User: What is the target, and where does the binder sit on it?

Reply: It is an EthD domain-containing protein from Sordariomycetes fungi. The modelled site is mostly helical, with smaller contributions from strands and a loop.

User: The target sequence is: MTYSVLIFTYRKPGTTPEQFRAHYESSHVPLIKEIVGKHFPLSHTRRYIHRTVGKAEGTERNAKSPASVLMGTQADFEYDALAELTFPDVGAFQTFFSIAQQPKNAARIAADEEKFLDRSKTSAVIVGETLVATK

The starting nanobody, numbered sequentially along its chain, is: EVQVVESGGGLVQPGGSLRLSCAASGFTYSLRYYLMGWYRQAPGNQHERVAIINNAGFTDYPDSVKGRFTISRDNAKNTGYLQMNSLKSEDTAVYYCAASHGLFGEPDYWGQGTQVTVSS

Predicted starting complex, target first:
Amino acid sequence: MTYSVLIFTYRKPGTTPEQFRAHYESSHVPLIKEIVGKHFPLSHTRRYIHRTVGKAEGTERNAKSPASVLMGTQADFEYDALAELTFPDVGAFQTFFSIAQQPKNAARIAADEEKFLDRSKTSAVIVGETLVATK
Amino acid sequence: EVQVVESGGGLVQPGGSLRLSCAASGFTYSLRYYLMGWYRQAPGNQHERVAIINNAGFTDYPDSVKGRFTISRDNAKNTGYLQMNSLKSEDTAVYYCAASHGLFGEPDYWGQGTQVTVSS
């Protein structure tokens, strides 16, 4: 049974959605892969909220970068990305966690996060079940 | 301002036990803390991490304390704990509570420390 975690991230104040995406892709994910090596998850999927240039009400952080909301409010989509990390099992996740938390590794990860994330807003949750319906 | 404050240190004989507490204040509830940890520093040494725990209960310990120390947290009370059993003289140190906003990363907040002395 695979083990998955969702991570919701918010761009650093003063950066654009494009700068956030560029750093996440070109710097942060490669850094994590370098640090954890073969313990990198089976997949690390990033889904970026589609944003336009314009005015938005109901959000301070995204007042100039509204989300393309189909249902709900701007406040419901203040995060910029949803990542899903999938591991073979919980033991694989624990090993990944332990390596990332070694003092030198943790310092490198935190320093990189400070360049593109609002770390005070980052949140993560364990996925219970993943069920797929196909056509 | 976020603060973390340790308590429960003291003098104990080898083989004894102590339970340290770490109270957090100045922020809303614990969902913003992914990691709480305990670190220790003996004179002349660098900080050594002795335990970490995240909101989901995943823990990690160095071999020097594994099986003897147990970290726990009560998210409703914004309080972390370190149960220290089978104490040895080499466990003598100032113990610091630390907390982090990130899922991974260096602690963002540190306490002032509480002295633990293991001596016959």

How should I read the comparisons?

Reply: Each variant is built on and compared with the baseline, the best design so far. Both structures and binding effects are computed rather than measured, so they may be mistaken.

User: What does Y34→R in CDR1 do?

Reply: It is predicted to bind worse. Binder Y34 has no consistent target contact to lose, and the variant cannot be placed reliably, so contacts leave this unexplained.

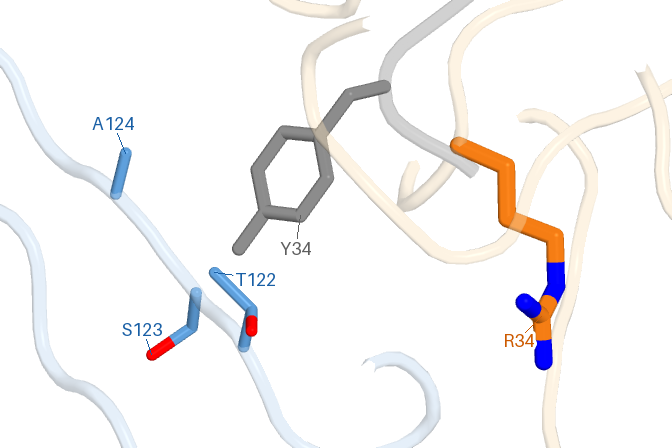
Y34→R, with the old side chain gray, the new one orange, and target T122, S123 and A124 blue. Dashes in these pictures mark polar contacts in a single prediction; the text follows the consensus of the predictions, so the two can differ.

User: And H101→Y in CDR3?

Reply: That ranks lower. The histidine rests against target S120, while the tyrosine variant has no dependable binding geometry. The larger ring may not fit there.

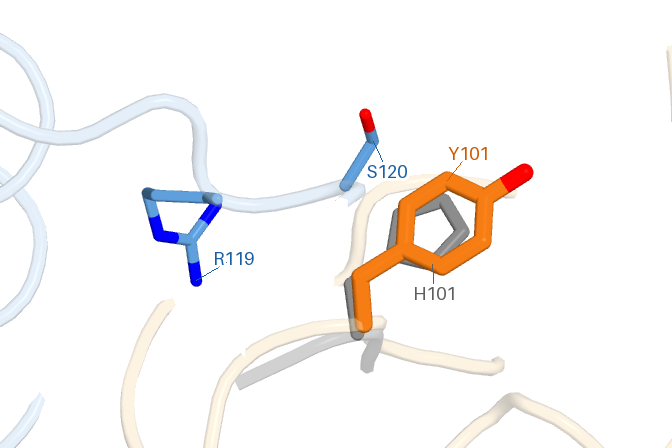
H101→Y beside target R119 and S120.

User: What about F58→R in CDR2?

Reply: The calculation strongly disfavors it. Binder F58 lies against target Y3, V90 and F93, and with arginine the nanobody's placement becomes uncertain. A charged side chain probably suits this hydrophobic patch poorly.

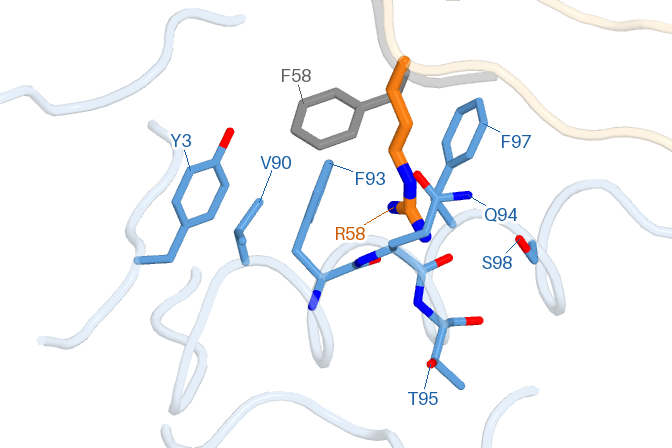
F58→R overlaid on the earlier pose, near target Y3, V90, F93 and F97.

User: How does N54→L in CDR2 fare?

Reply: It is predicted to bind better and becomes the baseline. Both side chains meet target F97, but nonpolar leucine is plausibly a better partner for that ring than a polar amide. Hydrogen bonds also appear from binder D60 to target Q94 and from the binder's H101 backbone to target R119.

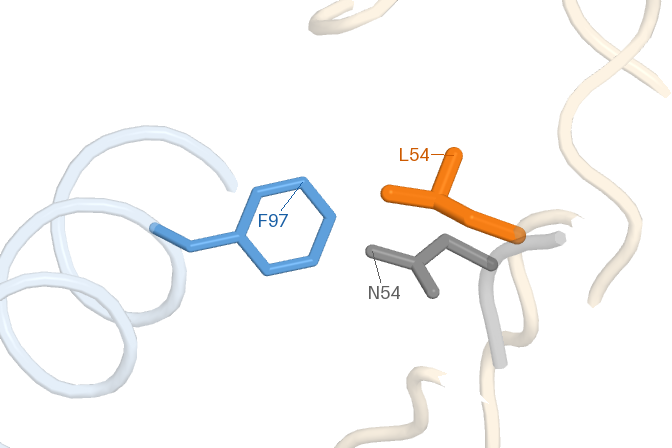
N54→L next to target F97.

User: Suppose Y33→N in CDR1 comes with N55→R in CDR2?

Reply: The pair ranks far lower. Binder Y33 only grazes target S120 through S123, and binder N55 has no persistent partner. No reliable complex emerges for the variant, and neither mutation can be singled out.

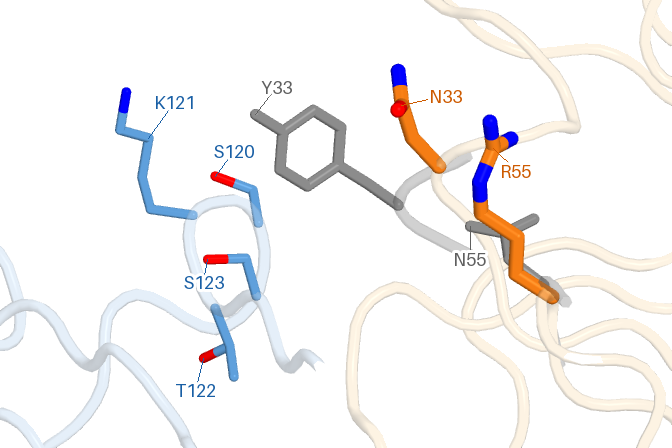
Y33→N and N55→R, with target S120 through S123.

User: What about F58→K with F104→Y in CDR3?

Reply: The predicted effect is strongly negative, with no trustworthy placement. In the baseline, binder F58 covers target F93, Q94 and F97, while binder F104 nestles among target F96, F97, A100 and I109. Adding a charge and a hydroxyl to these largely nonpolar surroundings may be costly, though their effects are not separated.

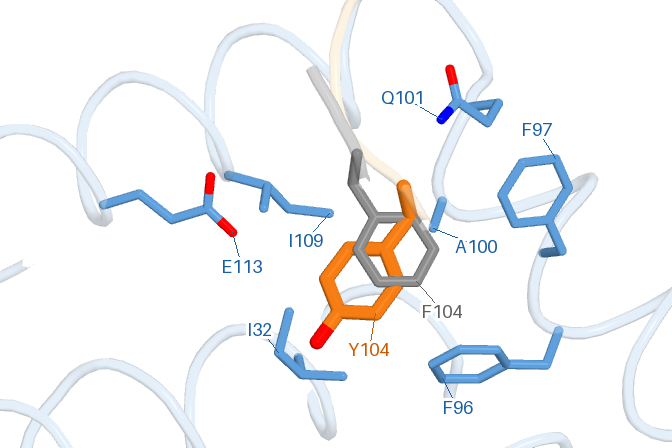
F104→Y among target F96, F97, A100 and I109.

User: What does L35→P in CDR1 do?

Reply: It is computed to be unfavorable. Leucine lightly brushes target F97 and Q101, whereas proline makes no lasting contact. Binder R49 gains contact with target Q101, and binder F58 with target V90, but the binder's H101 backbone loses its hydrogen bond to target R119. The losses may outweigh the gains in this baseline.

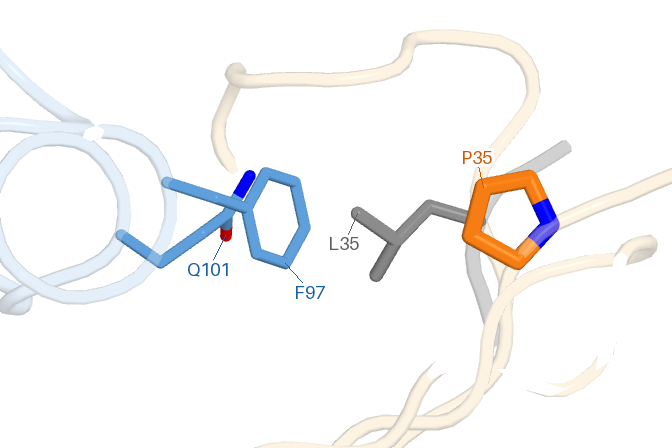
L35→P near target F97 and Q101.

User: And H101→Q with E106→I, both in CDR3?

Reply: The ranking is about the same, so the baseline stays. Glutamine preserves histidine's contacts with target R119 and S120, including the backbone hydrogen bond. Isoleucine keeps glutamate's contact with target A107 and adds A106. Binder Y29 and R49 also gain contact with target S120 and Q101, respectively, without a net benefit.

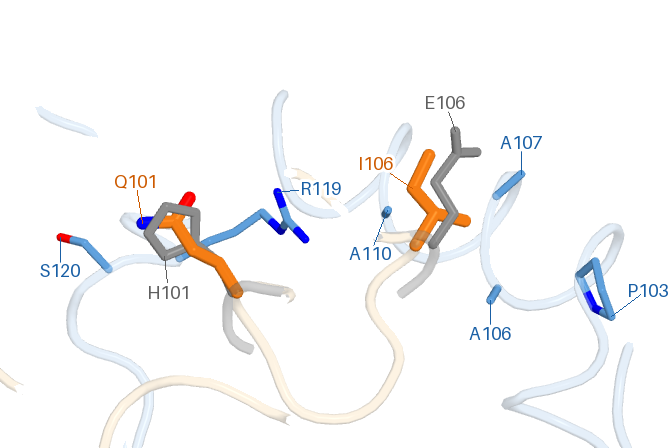
H101→Q and E106→I, with target A106, A107, R119 and S120.

User: How about T59→Y in CDR2?

Reply: The predicted effect is roughly neutral, and T59 stays. Its backbone hydrogen bond to target Q94 gives way to a glancing contact, suggesting that this bond is not decisive.

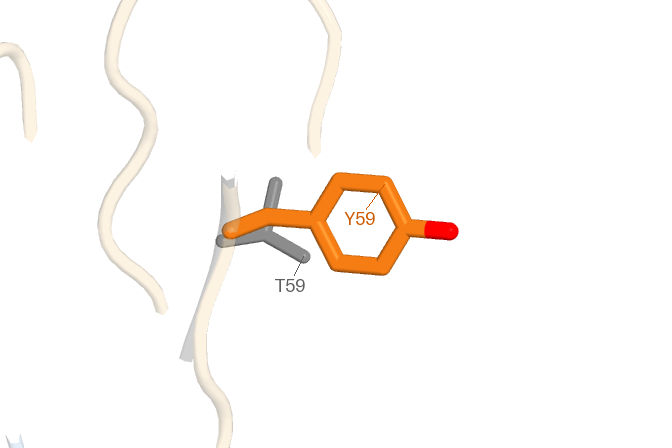
T59→Y, with no target residue close enough to draw.

User: What happens with Y33→R?

Reply: It ranks about level and is not kept. Where tyrosine skims the surface, arginine leans on target K121 and hydrogen bonds to the backbone of S120 and K121. Binder F104 also reaches target A106. However, binder H101 loses its bond to target R119, and binder L103 leaves target I7 and A124, which may cancel the gains.

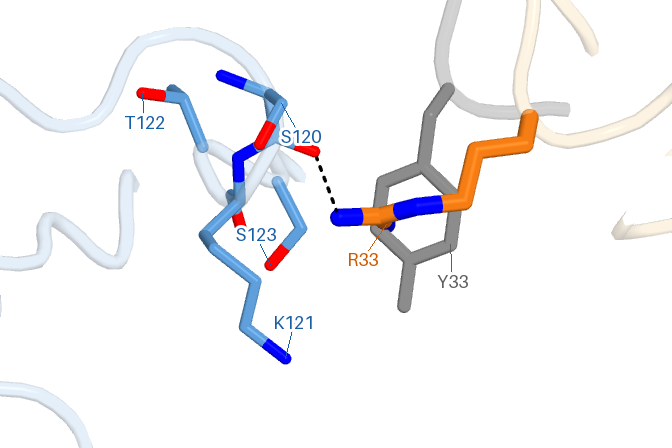
Y33→R alongside target S120 through S123.

User: And I52→Y with F58→Y, both in CDR2?

Reply: This variant is predicted to bind far worse, and its position on the target is unresolved. Binder I52 sits against target F97 and Q101, and binder F58 also meets F97. Extra bulk or polarity may disrupt this cluster, but either mutation could be responsible.

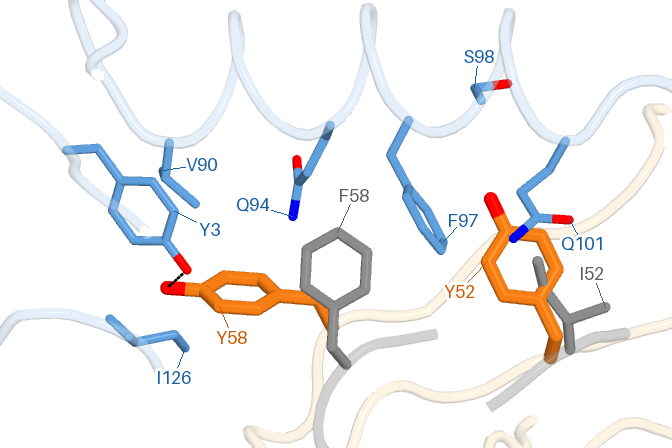
I52→Y and F58→Y, with target V90, Q94, F97 and Q101.

User: What about Y29→D in CDR1 with E106→Y?

Reply: The calculation favors the pair, and both join N54→L in the baseline. Aspartate gives up Y29's contact with target K121. Binder Y106 spreads across target A106, A107 and A110, where glutamate reaches only A107. Small alanine side chains plausibly offer a shelf for the ring, although neither mutation is tested alone.

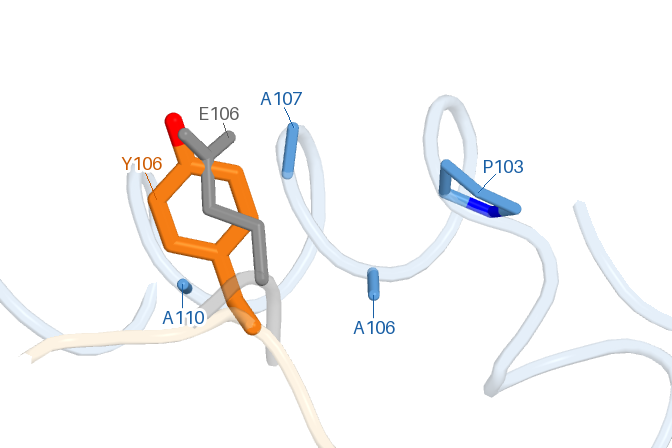
E106→Y beside target P103, A106, A107 and A110.

User: What does L35→P do on this baseline?

Reply: Here it ranks higher and is carried forward. Proline again gives up leucine's faint contacts with target F97 and Q101, but binder R49 and D60 now gain hydrogen bonds to Q101. Binder L103 loses its contact with target I7 and its backbone bond to Q101, and binder H101 loses its bond to target R119. Proline probably acts indirectly, through a rearrangement that pays off only with one or both of D29 and Y106 present.

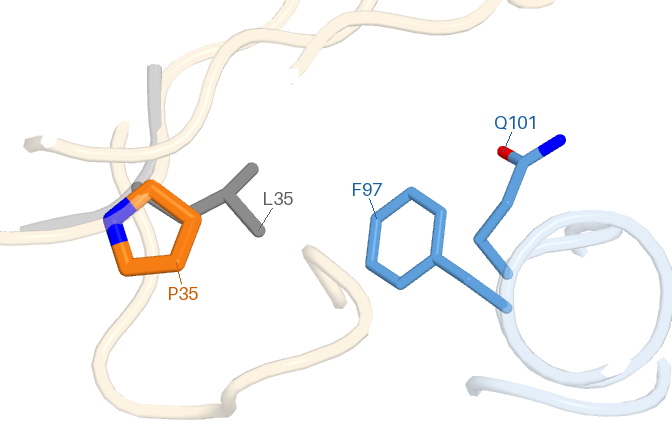
L35→P with target F97 and Q101.

User: How does F104→L fare?

Reply: It is computed to be highly unfavorable. Leucine retains contact with target F97, A100, Q101 and I109 but misses F96. Hydrophobicity alone seems insufficient, and the pocket probably needs the ring's reach and shape.

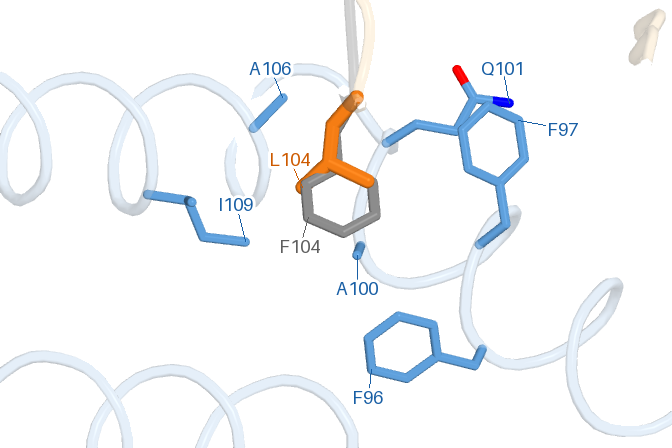
F104→L among target F96, F97, A100, Q101 and I109.

User: And G102→A in CDR3?

Reply: It ranks much lower. Both residues make only marginal contact with target E113 and R119. Elsewhere, binder R49 and D60 lose their hydrogen bonds to target Q101, while binder L103 gains a backbone bond to Q101 and contact with target F97. Glycine may permit a loop shape that alanine resists.

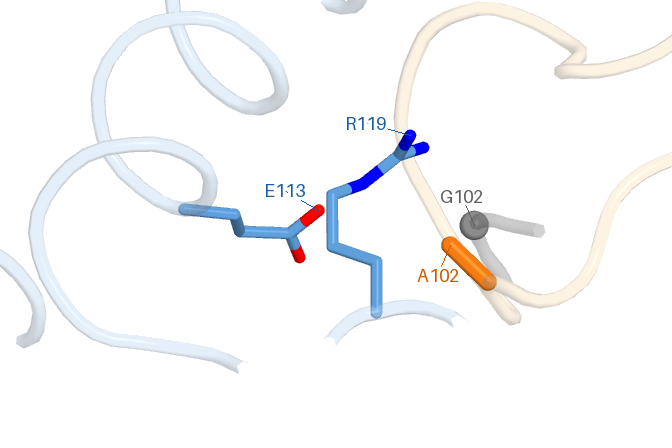
G102→A near target E113 and R119.

User: What does D29→T do?

Reply: Predicted binding is essentially unchanged, so D29 stays. Neither residue consistently engages the target, which fits that result.

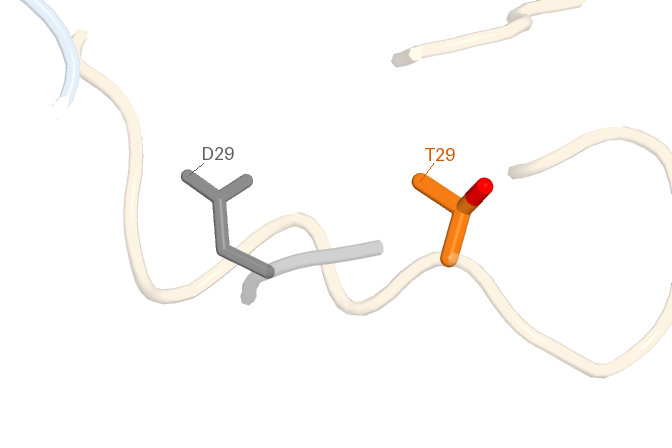
D29→T, with the old binder overlaid on the new pose and no target residue near enough to draw.

User: Which design is best overall?

Reply: The one carrying Y29→D, L35→P, N54→L and E106→Y. It is predicted to bind far better than the start, with a confidently modelled interface.

Its sequence is: EVQVVESGGGLVQPGGSLRLSCAASGFTDSLRYYPMGWYRQAPGNQHERVAIILNAGFTDYPDSVKGRFTISRDNAKNTGYLQMNSLKSEDTAVYYCAASHGLFGYPDYWGQGTQVTVSS

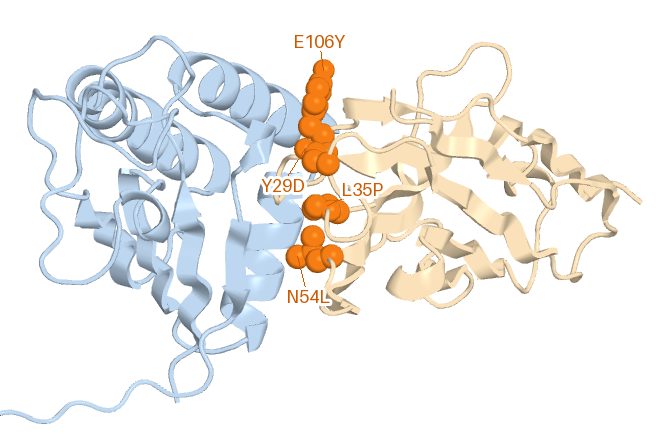
The whole final complex, with the target pale blue, the binder pale orange and side chains that differ from the start as orange spheres.

User: What does this target want from a binder?

Reply: The predictions favor a hydrophobic cluster around target F97, with aliphatic side chains at binder positions 52 and 54 and phenylalanines at 58 and 104, the latter reaching target F96. Tyrosine at binder 106 appears to suit the alanine-rich helix face, though that evidence comes from a paired change.

Polar contacts surround this core in the model. Binder R49 and D60 hydrogen bond to target Q101, D60 also bonds to target S98, and binder D108 forms a salt bridge with target R119. Binder Y34 now bonds to the target's S120 backbone, while binder H101 rests against R119 and S120. Glycine is preferred at binder 102, and proline at 35 is favored only in the later background.

The calculations advise against positive charge at binder 58, leucine at 104, alanine at 102, tyrosine at 101 and arginine at 34. Binder positions 29 and 59 look more tolerant.